# A nanobody against a BolA family regulator

The target was a BolA family transcriptional regulator from Pseudomonadota.

Target sequence: MNNDKLISEVKELLSKRFNTTRIEIIDDSENHVGHSGNSGGAHLNLEIVSVDFEGLSRVERHKFIYKCLDGFIPVKIHALKVLALSPSEL

Starting nanobody, numbered sequentially rather than by an antibody scheme: QVQLQESGGGLVQPGGSLRLSCAASGSISDDYNMGWYRQAPGKQREPVAISLIFADAYYAEPVKGRFTISRDNAQNKVYLQMNSLKPEDTAVYYCWLLDLDIFIDSWGQGTQVTVSS

Computed backbone of the complex, before any changes:
Amino acid sequence: MNNDKLISEVKELLSKRFNTTRIEIIDDSENHVGHSGNSGGAHLNLEIVSVDFEGLSRVERHKFIYKCLDGFIPVKIHALKVLALSPSEL
Amino acid sequence: QVQLQESGGGLVQPGGSLRLSCAASGSISDDYNMGWYRQAPGKQREPVAISLIFADAYYAEPVKGRFTISRDNAQNKVYLQMNSLKPEDTAVYYCWLLDLDIFIDSWGQGTQVTVSS
Repeated sequence: MNNDKLISEVKELLSKRFNTTRIEIIDDSENHVGHSGNSGGAHLNLEIVSVDFEGLSRVERHKFIYKCLDGFIPVKIHALKVLALSPSEL
Repeated sequence: QVQLQESGGGLVQPGGSLRLSCAASGSISDDYNMGWYRQAPGKQREPVAISLIFADAYYAEPVKGRFTISRDNAQNKVYLQMNSLKPEDTAVYYCWLLDLDIFIDSWGQGTQVTVSS
């Protein structure tokens, strides 16, 4: 399944919500083909770097990201792996 | 590896209730989503109710207000209270766990729920 449009929508939402220096999304759905079938959701790996994450715990960062994407998880995005970093952690 | 053990399915009349349970065992990360999917004959497997670790619980539209998911993190269990059951709820219900650290899904064997007069 081609998830390029979904990935573009997710990047746009994240860029509007967070002051980011980097957003990278890798579509890992092909490694999970047997799970999804024709109507399965995407398996995405997200790396995001934002000044808004400074001083926040990993759990807090994940909660903000999940809230930003609450129209997509868990149906359109079946699995989302997140690496959320502040610039000072680079 | 994670093993999922489901229980609580069965035959029930329309309007009745069932409670499904699922226990996860094995090597489980601190961060995981856990919940229930279902598959009716001739249809694709669909999410029903999912306890999301970083968000409010997800419910599919047909079950909102009738089904309630709850989670016991100490025992790695999830429960699905199904009230006001309808014939359309007839399906095999699968426990599902997504480990968010290793990015691997686990599925139970499924438990049949049949809602019929």

All structures and outcomes here were computed, and no affinity was measured.

## The target's loop and R58

With I50V/Y58S/D101S, the binder was predicted to grip the target worse, and no reliable pose emerged. In CDR2, I50 had rested on target P74, and Y58 on P74 and V75, while D101 in CDR3 had only grazed target K81. The smaller side chains probably covered that nonpolar loop less well, though no swap was tested alone.

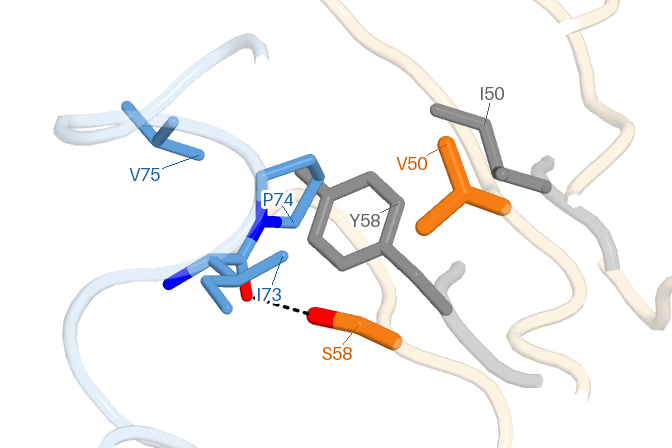
Binder swaps Y58S and I50V near target I73, P74 and V75, with old side chains gray, new ones orange and target residues blue. Throughout, dashed lines are the polar contacts of just the one model drawn; a bond that most other predictions lack is treated as absent in the text.

For D31L in CDR1, predicted binding deteriorated sharply relative to the parent sequence, still the starting design. D31 had formed a salt bridge with target R58, which leucine cannot make. The variant had no dependable pose, suggesting that this parent relied on the charge pair.

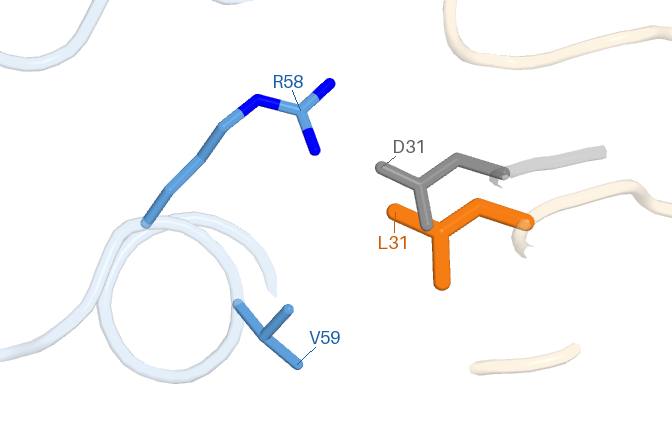
Binder swap D31L beside target R58 and V59.

D31E/F54H/D101K/F103E made the binder stick far less tightly in the prediction, with its placement uncertain. F54 had lain on the target's helix at V59, H62, K63 and Y66, and F103 on target strand residues H43 and A79 to K81. Making both more polar plausibly cost nonpolar burial, although the longer acid at 31 and reversed charge at 101 may also have mattered.

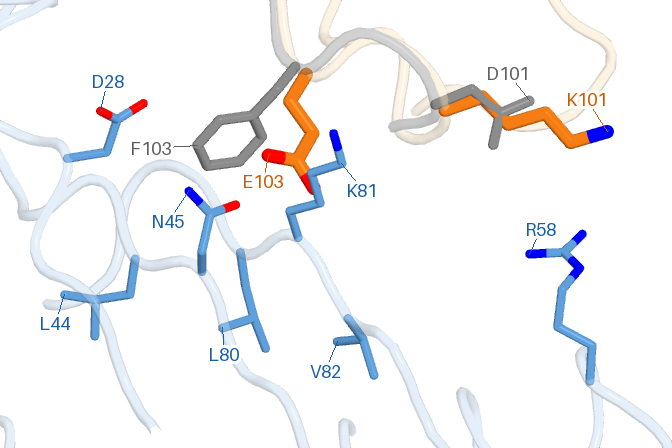
Binder swaps F103E and D101K, overlaid on the parent's pose, near target D28, R58, L80 and K81.

## The helix face and its surroundings

With F54L alone, the modelled grip was far worse, and no trustworthy pose remained. Leucine is hydrophobic but lacks the broad, flat ring that had spanned target V59, H62, K63 and Y66. Hydrophobicity alone was apparently insufficient there.

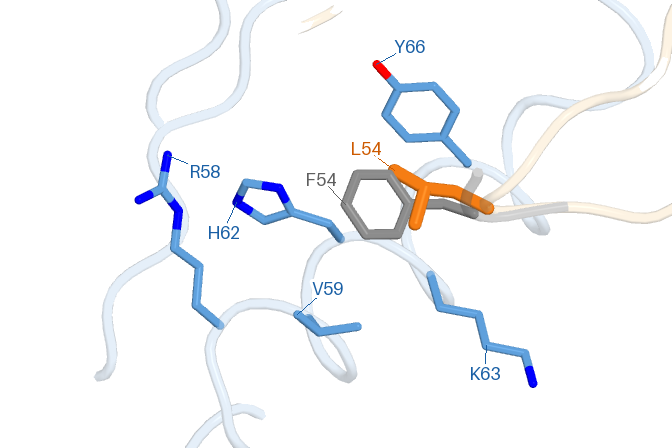
Binder swap F54L against target V59, H62, K63 and Y66.

For F54I, computed binding again deteriorated greatly, without a credible docking arrangement. Isoleucine branches close to the backbone and offers no aromatic face to target H62 or Y66, so it probably could not fill the same space.

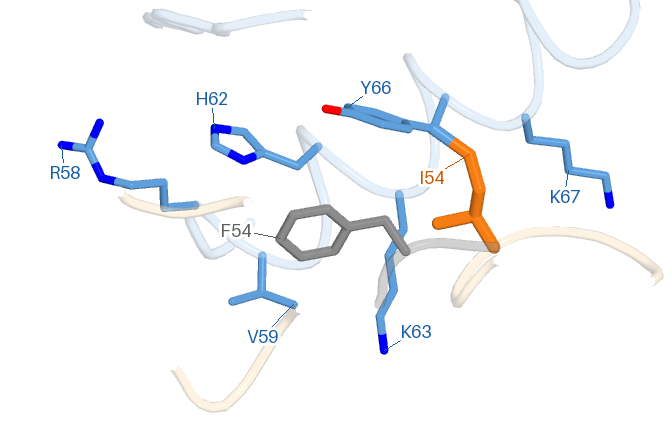
Binder swap F54I along the target helix from R58 to K67.

I53G/F54L/D101G/D105N was predicted to make the binder stick much less tightly, and its position was unresolved. I53 and D101 had only brushed target K63 and K81, respectively, while D105 had hydrogen-bonded to target H78. Since F54L had been damaging alone, little could be inferred about its companions.

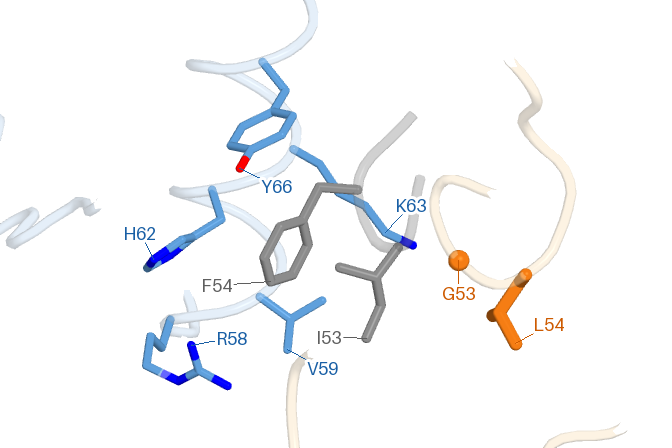
Binder swaps F54L and I53G, overlaid on the parent's pose, near target V59, H62, K63 and Y66.

With I53F/A55G/L98I/D105S, the expected grip was far worse, and no convincing complex formed. Besides enlarging the marginal residue 53, these swaps removed A55's methyl from target Y66, reshaped the leucine lying on target A79 and shortened the hydrogen-bond partner of target H78. Any of these could have contributed, so the starting design remained the parent.

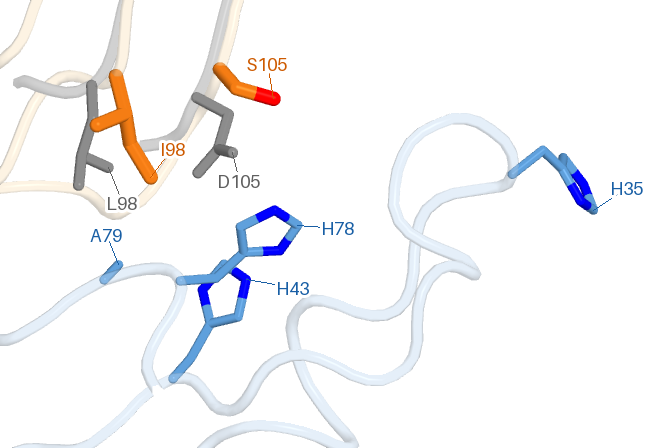
Binder swaps L98I and D105S near target H35, H43, H78 and A79.

## The helix end and the strand

For N33D/A55L/F103Y, predicted binding improved. Where A55 had reached only target Y66, leucine also met K67, D70 and I73, although binder L52 lost its contact with I73. Y103 kept target L80 and K81, left H43 and A79, and both leaned on and hydrogen-bonded to H62. Residue 33, in CDR1, still just skimmed target Y66. Wider coverage of the helix may have helped, but the credit could not be divided. This variant became the parent sequence.

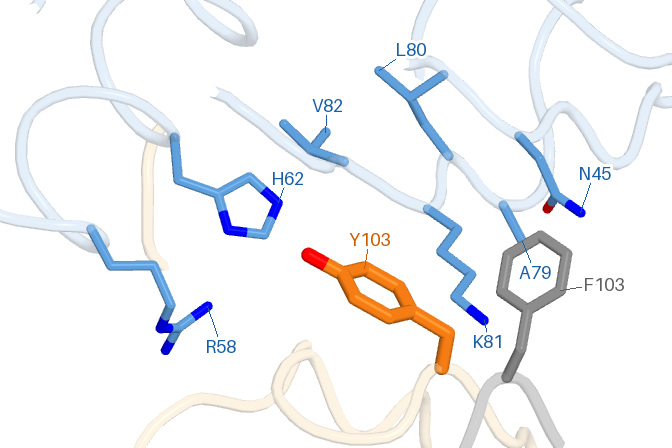
Binder swap F103Y near target H62 and strand residues A79 to V82.

L55D made the binder stick less tightly in the model. Aspartate gained a salt bridge with target K67, but gave up leucine's packing and sat near the like charge of target D70. Binder I50 also lost target P74, and Y103 lost H62. The new charge pair apparently did not repay these costs, and leucine stayed.

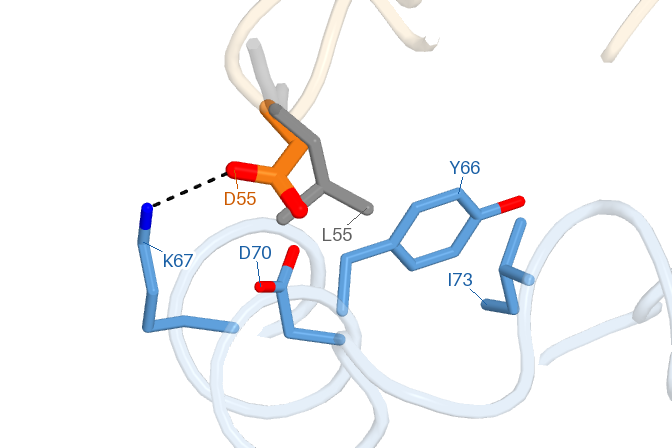
Binder swap L55D among target Y66, K67, D70 and I73.

With Y103A, the binder was predicted to grip far better. Alanine retained only target K81, giving up L80 and the hydrogen bond and packing with H62, while binder L100 newly settled on target Y66. The local losses did not explain the gain; perhaps the ring, as placed in this parent, had kept CDR3 from seating well. The swap was carried forward.

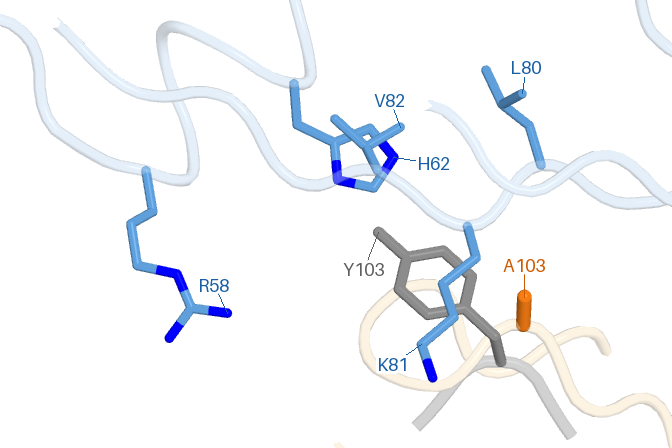
Binder swap Y103A near target R58, H62, L80 and K81.

## Around target Y66 and P74

For I50F/F54R/Y58L/D105G, modelled binding deteriorated severely, leaving no reliable pose. The swaps altered both I50 and Y58 over target P74 and removed the side chain bonded to target H78. They also put a positive charge in place of the F54 ring near target K63, a plausible liability that was not tested alone.

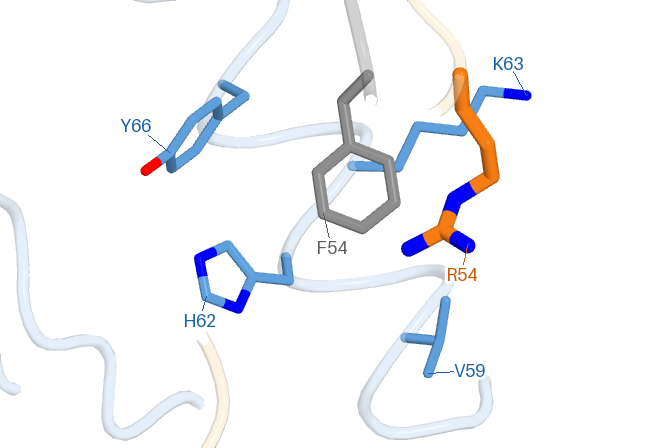
Binder swap F54R, overlaid on the parent's pose, beside target V59, H62, K63 and Y66.

D33L was computed to make the binder stick far less tightly, with no well-defined complex. D33 had made only glancing contact with target Y66, so the contacts did not explain the loss. A small polar residue, aspartate or the original asparagine, may have supported the shape of the binder's loops.

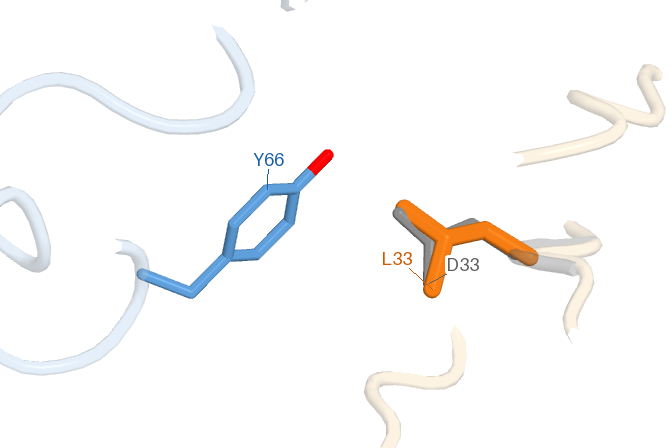
Binder swap D33L, overlaid on the parent's pose, near target Y66.

With I50P/L55G/Y58H/L100M, the predicted grip was much worse and the pose doubtful. Glycine removed the side chain spanning target Y66 to I73, proline and histidine changed the cover over target P74 and V75, and methionine replaced the leucine on Y66. Lost packing and a disturbed CDR2 backbone were both possible causes.

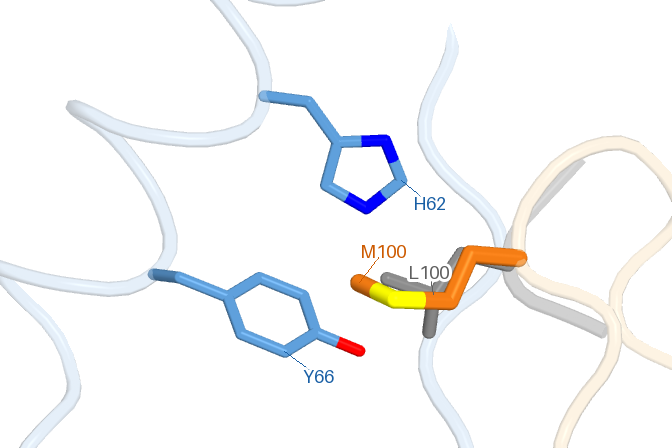
Binder swap L100M, overlaid on the parent's pose, near target H62 and Y66.

For L55D/A103D/D105N, expected binding deteriorated steeply, and the binder could not be placed with confidence. L55D had already been unfavorable near target D70 in an earlier parent. An acid replacing the alanine on target K81 did not rescue it, at least alongside an amide in place of the acid bonded to target H78.

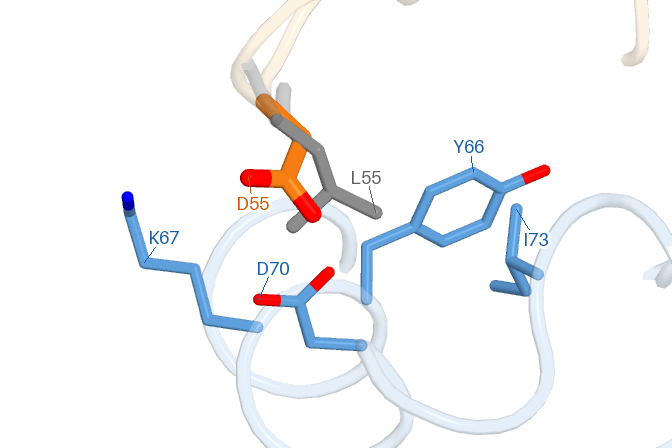
Binder swap L55D, overlaid on the parent's pose, among target Y66, K67, D70 and I73.

L52Q/F54H/L98R made the binder stick far less tightly in the prediction, again without a credible pose. L52 had by then been resting on target P74, F54 on the helix and L98 on target A79. Each became more polar, which probably suited these largely nonpolar contacts poorly. The parent sequence was unchanged.

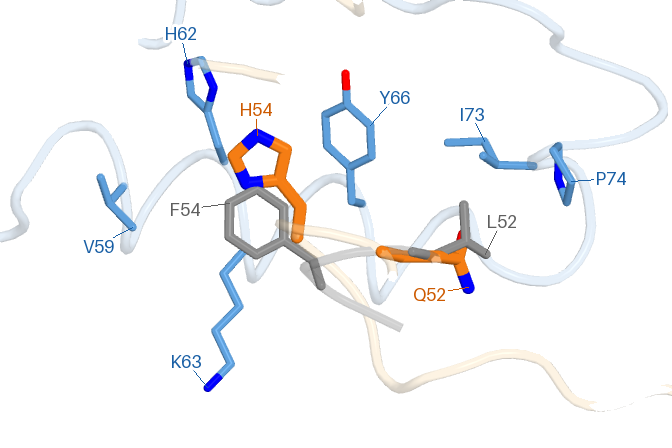
Binder swaps F54H and L52Q near target H62, Y66, I73 and P74.

## Between the strand and the helix

With D31L/L100I/A103Y/D105E, the binder was predicted to grip better. In this parent, D31 no longer paired with target R58 and merely grazed V59; leucine made a fuller contact with V59. That difference may explain why a swap so costly earlier was now tolerated. The restored Y103 lay along target A79, L80 and K81, without its former contact with H62. I100 kept target Y66 and E105 kept the hydrogen bond to H78, though binder L55 lost Y66. No swap's share was isolated, and all were carried forward.

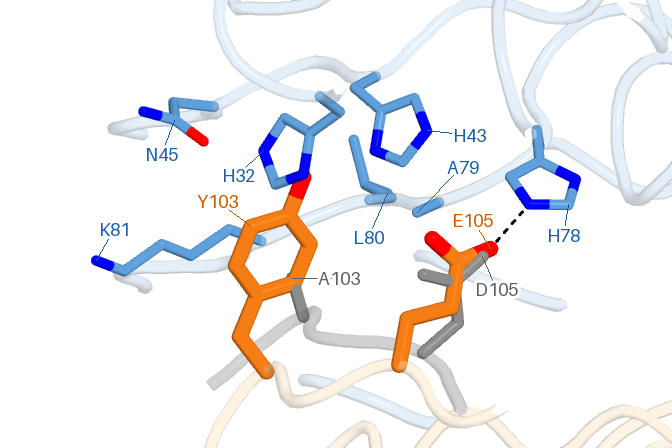
Binder swaps A103Y and D105E near target H43 and H78 to K81.

For F54Y/L55Y/D101E, computed binding deteriorated. Y54 kept the helix packing but lost F54's backbone hydrogen bond to target K67. Y55 gained target Y66 and a hydrogen bond to D70 but left I73. In the parent, D101 held a salt bridge with target R58, whereas E101 found no steady partner.

Elsewhere, binder L31 lost target V59, and I50 and L52 lost P74. New contacts from binder P47 to P74, L52 to I73 and Y103 to the backbone of target V82 apparently did not compensate.

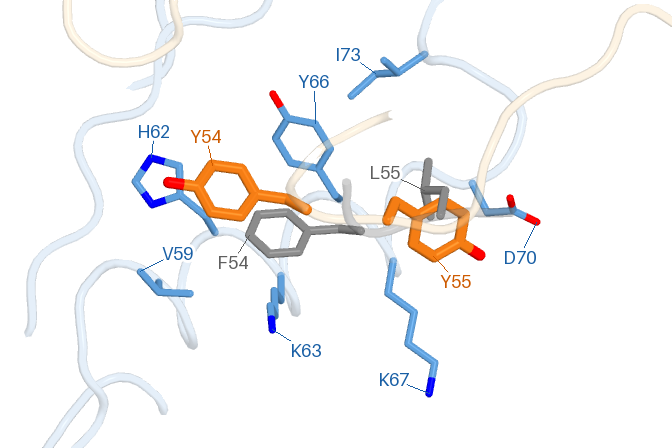
Binder swaps F54Y and L55Y along target V59 to I73.

I100W was predicted to make the binder stick less tightly. Isoleucine had rested on target Y66, whereas tryptophan lay against V59 and H62 instead. The bulky ring probably fitted poorly where leucine and isoleucine had both reached Y66, and the swap was not kept.

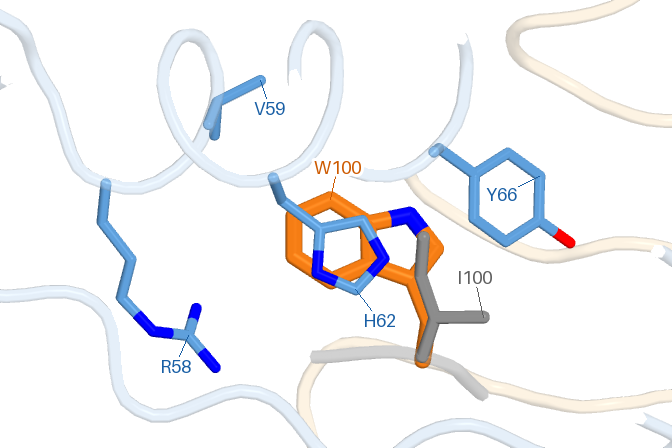
Binder swap I100W near target R58, V59, H62 and Y66.

## The interface as a whole

The best design carried D31L/N33D/A55L/L100I/F103Y/D105E. It had a confidently modelled interface and was predicted to bind far better than the starting nanobody.

Its sequence: QVQLQESGGGLVQPGGSLRLSCAASGSISDLYDMGWYRQAPGKQREPVAISLIFLDAYYAEPVKGRFTISRDNAQNKVYLQMNSLKPEDTAVYYCWLLDIDIYIESWGQGTQVTVSS

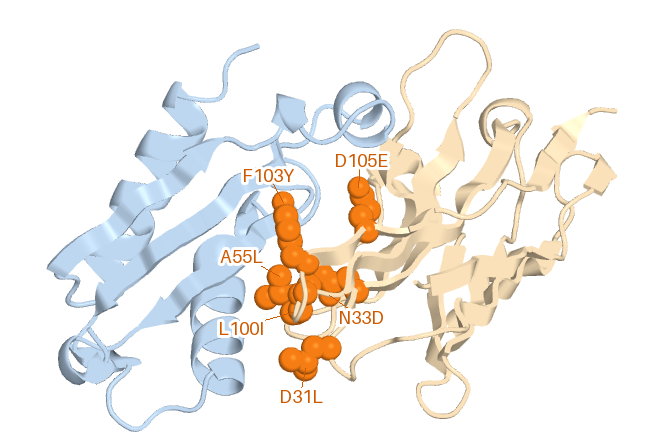
The final complex, with the target pale blue, the binder pale orange and side chains differing from the start as orange spheres.

On the target's helix, the predictions favored phenylalanine at binder position 54, across V59, H62, K63 and Y66. They favored medium-sized aliphatic residues around it: binder L55 on target K67, D70 and I73, and I100 on Y66. Binder L31 on target V59 was accepted in a design where D101 supplied the acid for target R58.

On the target's loop, the favored designs kept binder I50, L52 and Y58 over P74, with Y58 also on V75. Target H78 was held by binder Y37, W96 and W107 and an acid at 105, and A79 by binder L98. Support for these residues came from modelled contacts and combined swaps only. Binder position 103 depended on context, taking alanine or a tyrosine lying along the strand.

The predictions argued against aliphatic replacements for binder F54, aspartate at 55 beside target D70, tryptophan at 100, leucine at 33, and leaving target R58 without an acidic partner.